The target is the DUF1259 domain-containing protein from Weizmannia acidilactici.

Target sequence: MIVSHPFCVVQRLRNINATILGRRTRSTLSLPFALSFENNRNGRTLNLGETVILENEINPFLTALRKRGITVTAVHNHRLFDSPRLMYMHWENVGNPFEFAQNSISTAKEAGLF

Starting antibody Fv, with each chain numbered sequentially: VH: QVQLQQSGAELVKPGASVKLSCKASGYTFTNSEMNWVRQRPEQGLEWIGWIFPSSGRTQYNEKFKGKATLTTDTSSSTAYMQLSRLTSEDSAVYFCARRVFPTGRYYWGQGTLVTVSA VL: DIVMTQSPATLSVTPGDRVSLSCRASQSVEFFLHWYQQKSHESPRLLIKYASELESGIPSRFSGSGSGSDFTLSINSVEPEDVGVYYCQNFDIDGYTFGAGTKLELK

Predicted starting complex, target first:
């Protein structure tokens, strides 16, 4: 592990050619795929996922997460002046952190985020 | 019980193609990725690629791009791997392996021996 | 591309020995690493998942440790049936990669 109190983060950047205010971005604030794990109780942690996501990827990823019983909790934009339109999706559960991590990555691959 | 039944041994000539099958049972075929792995005689395991049956999406080890093509037939719960332009270096046992949601446990097929001989 | 490097290539042991097998990744893979055992003429068998989690049904003499890029599989007291080849495998966004394996054999 990697999971430790108070929390642990797994983070990747998506390879999207994007600009904000006309400037190219590769920031962890604009292009993240991130997982966090905290509050371990007997091997079960609070598991949170967040990703930047393109509009046409939202429904495939949502469908794939829901097929596996994973709760989708938010879909929204962060910014007004991006190109292409960058949206952000959040999913979560309480459970084994390793299973959540592997399943989040596998589901992202299934849906074409990677 | 999850079972992966692979097709039988193949004896083929250099330059030929072969299509291997992996029939899955005991789970919902479209819910998880199917992986393919090669093992040449007296050598280690080599990951070839995966396919998600639900979407048809694939990822390949760079070494196998152009060599292997992964497909599925969801109506028969069968994954396929076509190997093209075979050489003697492609002689190996080829495994399919499926990962089960949510535990992440892997189930392996019994392997298919492919022998490429002039 | 992530490269998984295993050492030693071959390890000759006597039953009862405590042994350690090394696996190093060319870049951090966090905890996305599995260990497999393959006995002669068999399919690979999962021993350790996520670097340190023992798979159900695997004897407790097996354990895994490490994170990031440096991992170890340990066998507390080797038994004759442990003869075989041991592989580490990374799984991540960049793909799934096996190491070349460590062959465990009896002296």
């Amino acid at each position: 592990m990697i999971v430790s109190h108070p929390f642990c983060v797994v983070q990747r950047l998506r390879n999207i050619n994007a600009t904000i205010l006309g400037r190219r971005t590769r920031s962890t604030l604009s292009l993240p795929f991130a997982l966090s794990f905290e509050n371990n109780r007997n091997g079960r942690t609070l598991n949170l996922g967040e990703t930047v996501i393109l509009e046409n990827e939202i429904n495939p990823f949502l469908t794939a997460l829901r097929k596996r019983g994973i709760t989708v909790t938010a879909v929204h934009n962060h910014r007004l002046f991006d190109s292409p339109r960058l949206m952000y999706m959040h999913w979560e559960n309480v459970g084994n952190p390793f299973e959540f991590a592997q399943n989040s990555i596998s589901t992202a691959k299934e849906a074409g985020l990677f | 019980q999850v079972q992966l039944q692979q097709s039988g041994a193949e004896l083929v000539k250099p330059g030929a193609s072969v299509k291997l099958s992996c029939k899955a049972s005991g789970y919902t075929f479209t819910n998880s990725e199917m992986n393919w792995v090669r093992q040449r005689p007296e050598q280690g395991l080599e990951w070839i690629g995966w396919i998600f049956p639900s979407s048809g999406r694939t990822q390949y080890n760079e070494k196998f791009k152009g060599k292997a093509t992964l497909t599925t037939d969801t109506s028969s719960s069968t994954a396929y791997m076509q190997l093209s332009r075979l050489t003697s270096e492609d002689s190996a046992v080829y495994f399919c392996a499926r990962r089960v949601f949510p535990t992440g446990r892997y189930y392996w097929g019994q392997g298919t021996l492919v022998t490429v001989s002039a | 591309d992530i490269v998984m490097t295993q050492s030693p290539a071959t390890l000759s042991v006597t039953p009862g020995d405590r042994v350690s097998l090394s696996c190093r990744a060319s870049q951090s893979v966090e905890f996305f690493l599995h260990w497999y055992q393959q006995k002669s003429h068999e399919s690979p068998r999962l021993l350790i998942k996520y670097a340190s989690e023992l798979e159900s049904g695997i004897p407790s003499r097996f354990s895994g440790s490490g994170s990031g890029s440096d991992f170890t599989l340990s066998i507390n007291s080797v038994e004759p049936e442990d003869v075989g080849v041991y592989y580490c495998q990374n799984f991540d966004i960049d793909g799934y990669t096996f190491g070349a394996g460590t062959k465990l054999e009896l002296k």

All structures and binding effects described here are computed predictions, not measurements.

## Design 1: heavy 104 and light 31

With heavy Gly104 to Asp and light Phe31 to Tyr, the design comes out behind in the prediction. Gly104 only grazes target Gln102, while Phe31 lies against target Val10, Phe98 and Ala101. A hydroxyl may suit that nonpolar patch poorly, but the variant cannot be placed reliably and neither mutation is tested alone. The starting sequence remains the working design.

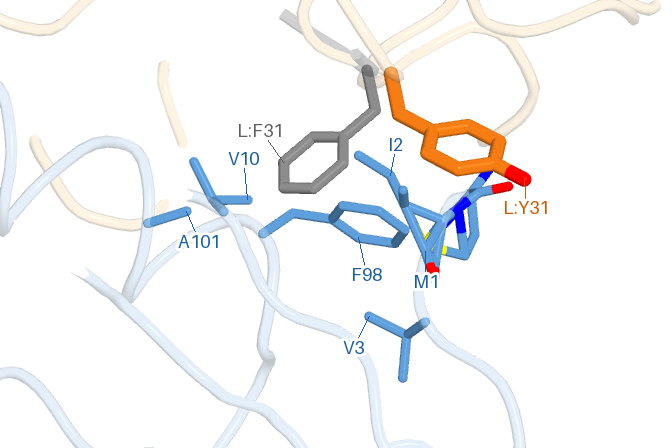
Light Phe31 to Tyr, overlaid on the earlier pose near target Val10, Phe98 and Ala101, with the old side chain gray, the new one orange and target residues blue. Only one of the repeated predictions is pictured each time, with dashes for its possible hydrogen bonds; only those that persist from model to model count as bonds in the text.

## Design 2: heavy 57

Heavy Arg57 to His is predicted to bind more tightly. In CDR-H2, arginine hydrogen-bonds to the backbone of target Lys109 and Phe114 and touches Gly112. Histidine gives up those bonds and rests against target Ala111 and Gly112. A compact ring may fit this helix end better than a long, flexible cation. His57 joins the working design.

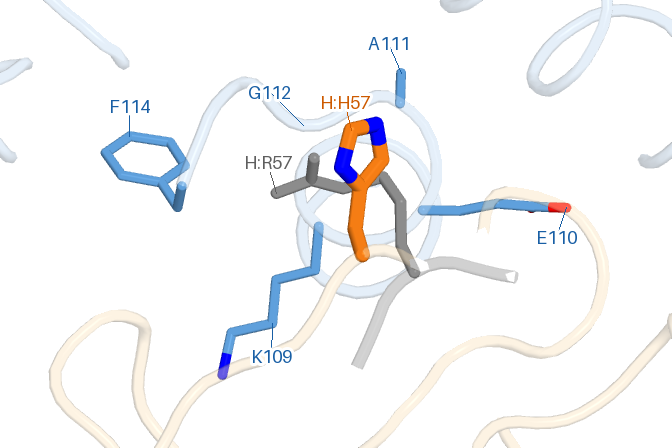
Heavy Arg57 to His beside target Lys109, Ala111, Gly112 and Phe114.

## Design 3: heavy 102

Heavy Pro102 to Tyr leaves predicted binding about level. At this CDR-H3 position, proline contacts target Glu99, and tyrosine reaches both Glu99 and Asn103. Extra contact with this polar surface apparently adds little, and Pro102 stays.

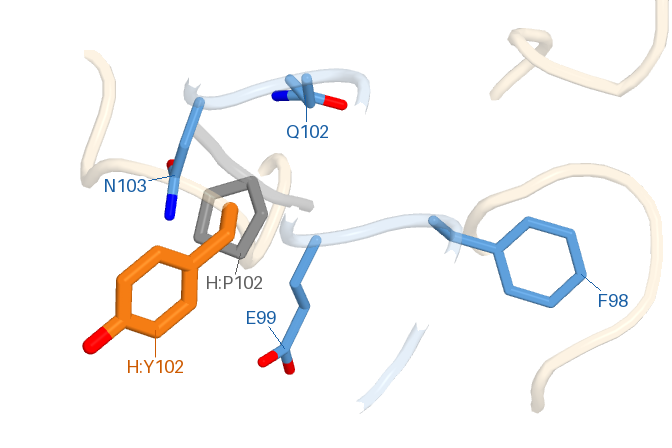
Heavy Pro102 to Tyr near target Glu99 and Asn103.

## Design 4: light 92

Light Asp92 to Phe is expected to be a stronger binder. In CDR-L3, aspartate forms a salt bridge with target Arg12. Phenylalanine instead covers target Val10 and Ile105, keeping the backbone hydrogen bond to target Lys109. Light Glu30 also loses its salt bridge to Arg12, but light Asp94 forms one. The gain probably comes from burying nonpolar surface while Arg12 still has an acidic partner. Phe92 is carried forward.

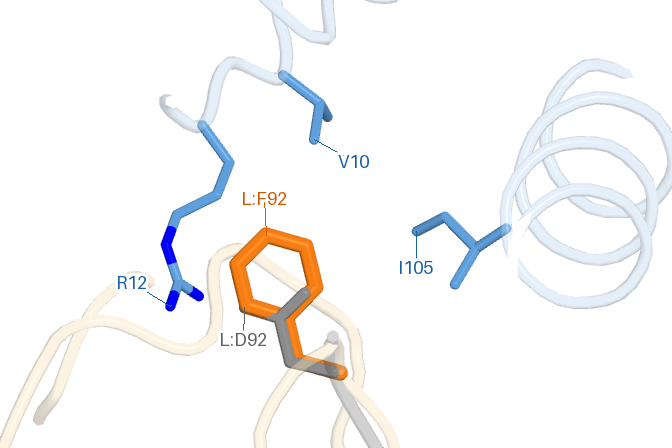
Light Asp92 to Phe among target Val10, Arg12 and Ile105.

## Design 5: light 92

Light Phe92 to Arg falls far behind in the prediction. The contacts with target Val10 and Ile105 and the backbone bond to Lys109 disappear, although light Ile93 now touches Ile105. Arginine sits against target Arg12, so charge repulsion likely compounds the lost packing. Phe92 is retained.

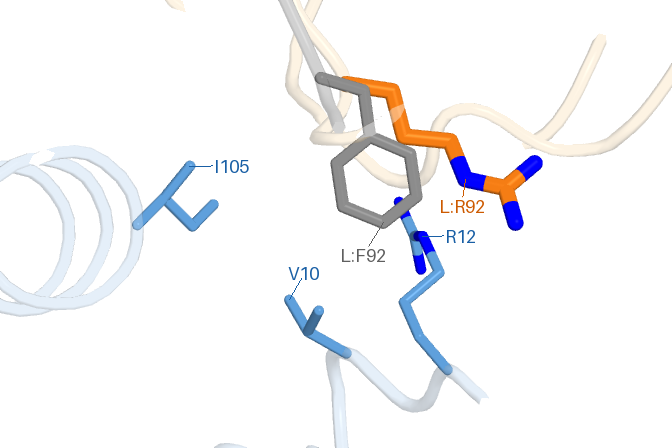
Light Phe92 to Arg among target Val10, Arg12 and Ile105.

## Design 6: heavy 102

Heavy Pro102 to Tyr, now alongside light Phe92, makes no clear difference in the prediction. Proline only brushes target Glu99 here, and tyrosine leans on target Asn103. That exchange seems to be worth little, so the working design is unchanged.

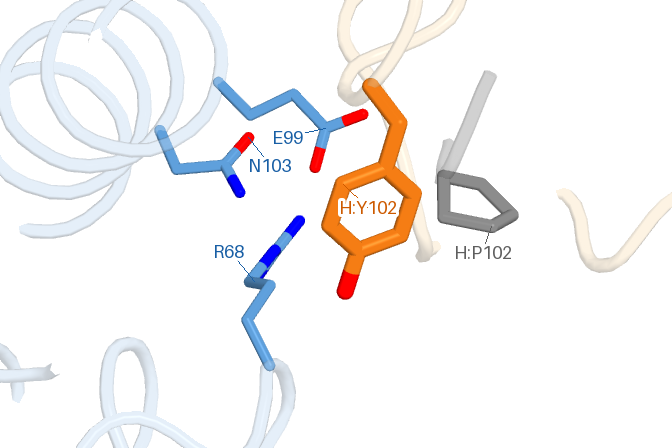
Heavy Pro102 to Tyr near target Arg68, Glu99 and Asn103.

## Design 7: heavy 52 and 99

Combining heavy Phe52 to Ile with heavy Arg99 to Trp gives a design predicted to bind much more weakly. The Phe52 ring spans target Ser106, Lys109 and Glu110, whereas isoleucine makes no lasting contact. Arg99 lies against target Gln102, which tryptophan hardly reaches.

Hydrogen bonds also vanish from heavy Asn31 to target Arg68, and from heavy Ser54 and Ser55 to target Glu110. Light Phe92 and Ile93 gain some packing, but the heavy chain's hold appears to loosen. Either mutation could be responsible, and neither is kept.

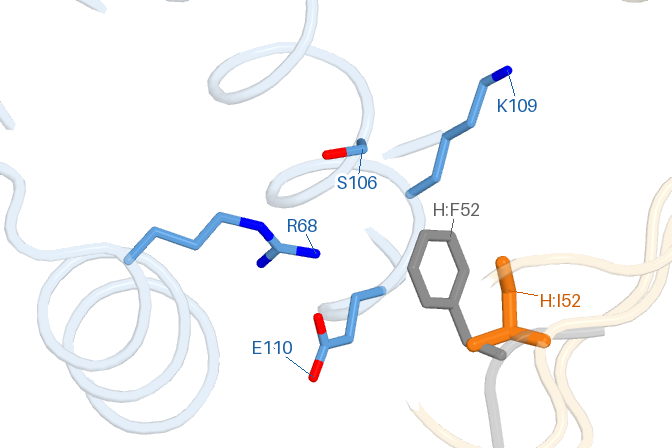
Heavy Phe52 to Ile near target Ser106, Lys109 and Glu110.

## Design 8: heavy 99 and 102

Heavy Arg99 to Leu with heavy Pro102 to Tyr is expected to be a weaker binder. Leucine loses arginine's contact with target Gln102, while tyrosine settles against target Glu99. Nearby contacts shift, with heavy Asn31 trading its hydrogen bond to target Arg68 for one to Lys67. Since Tyr102 alone is neutral, leucine is the likelier cause, perhaps being too short and nonpolar for this site. Both mutations are dropped.

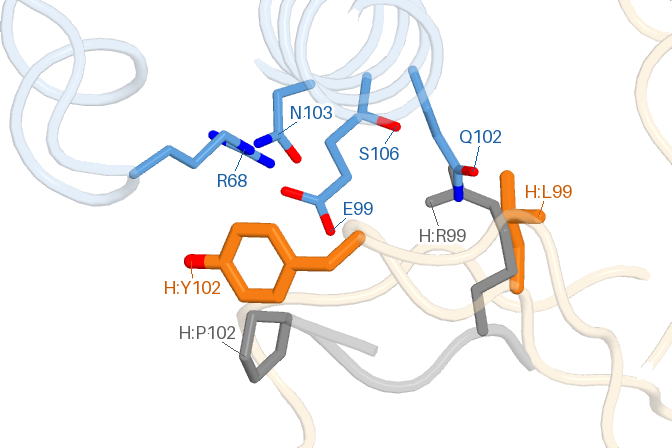
Heavy Arg99 to Leu and Pro102 to Tyr near target Glu99, Gln102 and Ser106.

## Design 9: heavy 52 and light 53

The pairing of heavy Phe52 to Lys and light Glu53 to Ile comes out far behind in the prediction. Phe52 rests on target Ser106, Lys109 and Glu110, and Glu53, in CDR-L2, touches target Phe98. Losing the ring and putting a positive charge near Lys109 could hurt, but the variant has no trustworthy pose and the two effects cannot be separated. The working design stands.

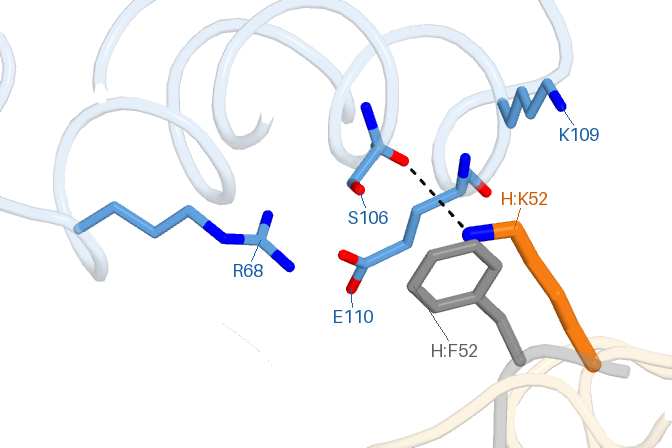
Heavy Phe52 to Lys near target Ser106, Lys109 and Glu110.

## Design 10: heavy 28

Heavy Thr28 to Ser is predicted to bind about as well as the working design. Neither residue makes lasting contact with the target from this CDR-H1 position, so removing a methyl group probably matters little. Thr28 stays.

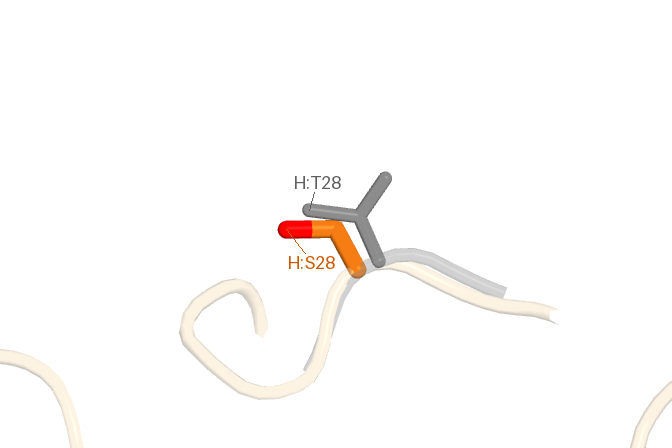
Heavy Thr28 to Ser, with no target residue close enough to show.

## Design 11: heavy 100

For heavy Val100 to Ile, the prediction is essentially unchanged. Although it lies in CDR-H3, neither valine nor the slightly longer isoleucine engages the target consistently. Val100 is retained.

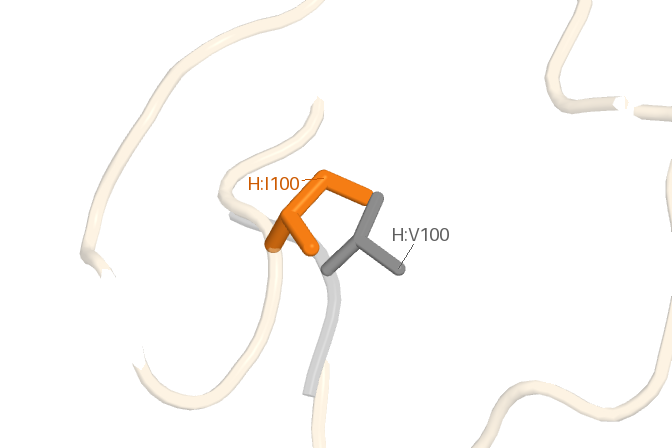
Heavy Val100 to Ile, with no target residue within drawing range.

## Design 12: heavy 28 and light 53

Heavy Thr28 to Ser plus light Glu53 to Val comes out roughly even in the prediction. Ser28 again stays clear of the target, and valine touches target Phe98 as glutamate does. That contact evidently needs no charge, which hints that Lys52 is the greater problem in design 9. Neither mutation is adopted.

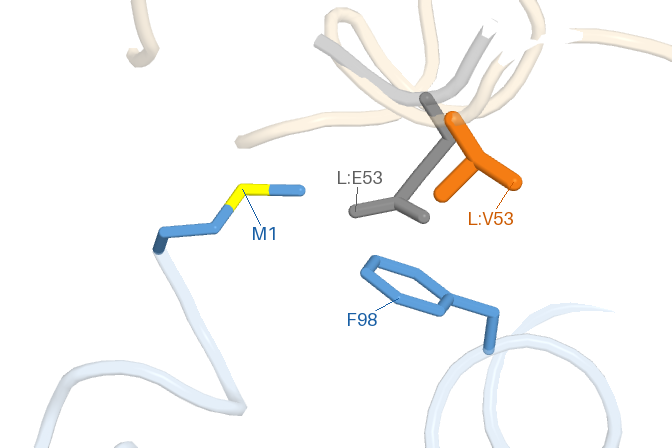
Light Glu53 to Val beside target Met1 and Phe98.

## Design 13: heavy 101

Heavy Phe101 to Tyr is expected to bind about equally well. The CDR-H3 ring exchanges target Arg68 and Asn103 for Gln102 and Ser106, while light Glu30 loses contact with target Val10. This polar surface seems to accept either aromatic residue. Phe101 stays.

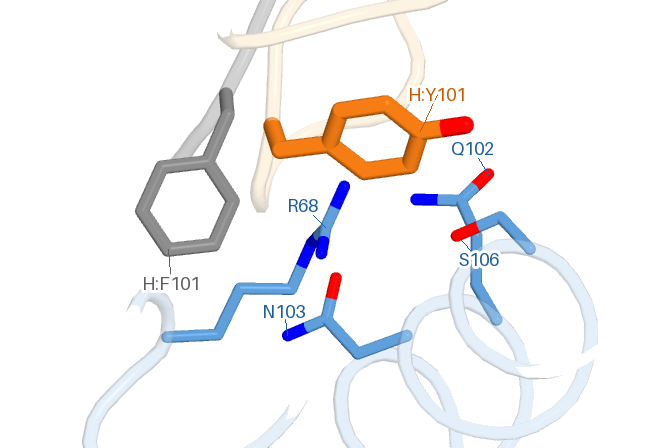
Heavy Phe101 to Tyr among target Arg68, Gln102, Asn103 and Ser106.

## Design 14: heavy 102 and 104

With heavy Pro102 to Tyr and heavy Gly104 to Pro, the design comes out ahead in the prediction. Tyrosine turns a glancing contact with target Glu99 into a firm one, while Pro104 loses glycine's faint touch on target Gln102. Elsewhere, heavy Gln59 gains a hydrogen bond to target Lys109, heavy Phe101 reaches target Thr107, and light Phe92 meets target Arg12.

Because Tyr102 alone is neutral, the gain seems to need Pro104, by itself or in combination. Proline may stiffen CDR-H3 in a useful shape. Both mutations enter the working design.

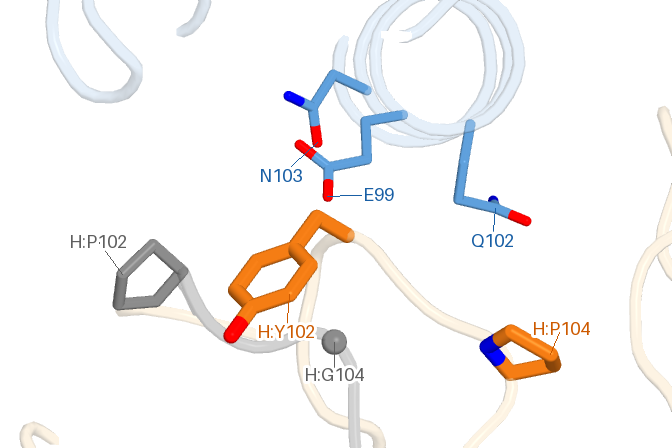
Heavy Pro102 to Tyr and Gly104 to Pro near target Glu99, Gln102 and Asn103, with the old binder overlaid on the new pose.

## Design 15: heavy 54

Heavy Ser54 to Leu is predicted to bind more weakly. The CDR-H2 serine hydrogen-bonds to target Glu110. Leucine cannot replace that bond and finds no stable contact of its own, which probably explains the loss. Ser54 is kept.

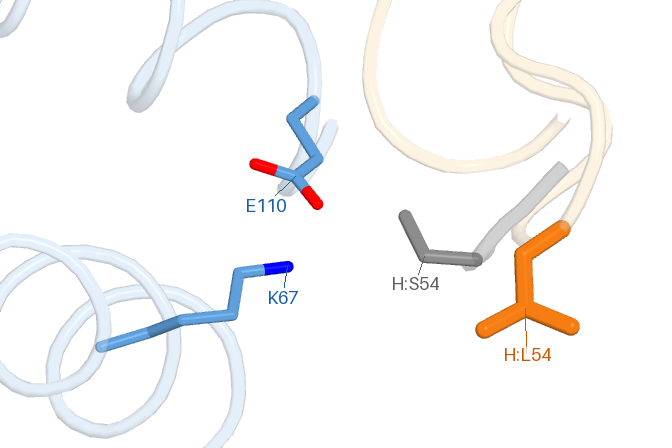
Heavy Ser54 to Leu near target Lys67 and Glu110.

## Design 16: light 91

Light Phe91 to Ser brings no appreciable change in the prediction. The CDR-L3 ring lies against target Gln102, and serine hydrogen-bonds to it instead. Heavy Gln59 and light Tyr96 lose contacts with target Lys109, so gains and losses may cancel. Phe91 remains.

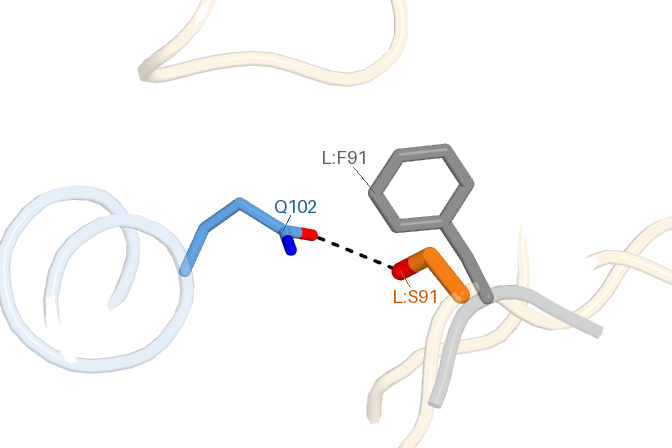
Light Phe91 to Ser beside target Gln102.

## What the predictions favor

Design 14 is the best overall, carrying heavy Arg57 to His, Pro102 to Tyr and Gly104 to Pro, plus light Asp92 to Phe. It comes out far ahead of the start in the prediction, with a confidently modelled interface.

Its sequence is: VH: QVQLQQSGAELVKPGASVKLSCKASGYTFTNSEMNWVRQRPEQGLEWIGWIFPSSGHTQYNEKFKGKATLTTDTSSSTAYMQLSRLTSEDSAVYFCARRVFYTPRYYWGQGTLVTVSA VL: DIVMTQSPATLSVTPGDRVSLSCRASQSVEFFLHWYQQKSHESPRLLIKYASELESGIPSRFSGSGSGSDFTLSINSVEPEDVGVYYCQNFFIDGYTFGAGTKLELK

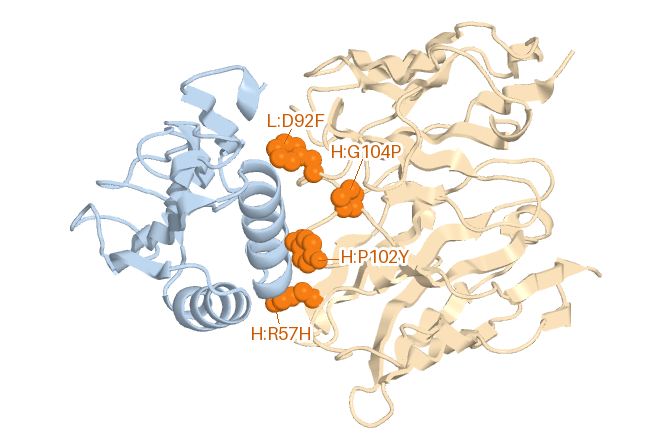
The whole final complex, with the target pale blue, the binder pale orange and side chains that differ from the start as orange spheres.

The predictions favor nonpolar rings over target Val10, Phe98, Ala101 and Ile105, supplied by light Phe31, Phe32 and Phe92. Neighboring target Arg12 suits an acidic partner, which in the best design is light Glu30.

Around target Lys109 to Gly112, they favor an aromatic residue at heavy 52, a small hydrogen-bond donor at heavy 54 and a compact histidine at heavy 57. In CDR-H3, they favor Arg99, which hydrogen-bonds to target Ser106 in the best design, an aromatic residue at 101, and Tyr102 paired with Pro104. Heavy 28 and 100 and light 53 and 91 tolerate the neutral substitutions described above.

The changes to avoid are a positive charge at light 92 next to target Arg12, a nonpolar replacement for heavy Ser54 at target Glu110 and, on the less direct evidence of paired mutations, the loss of heavy Phe52 or Arg99.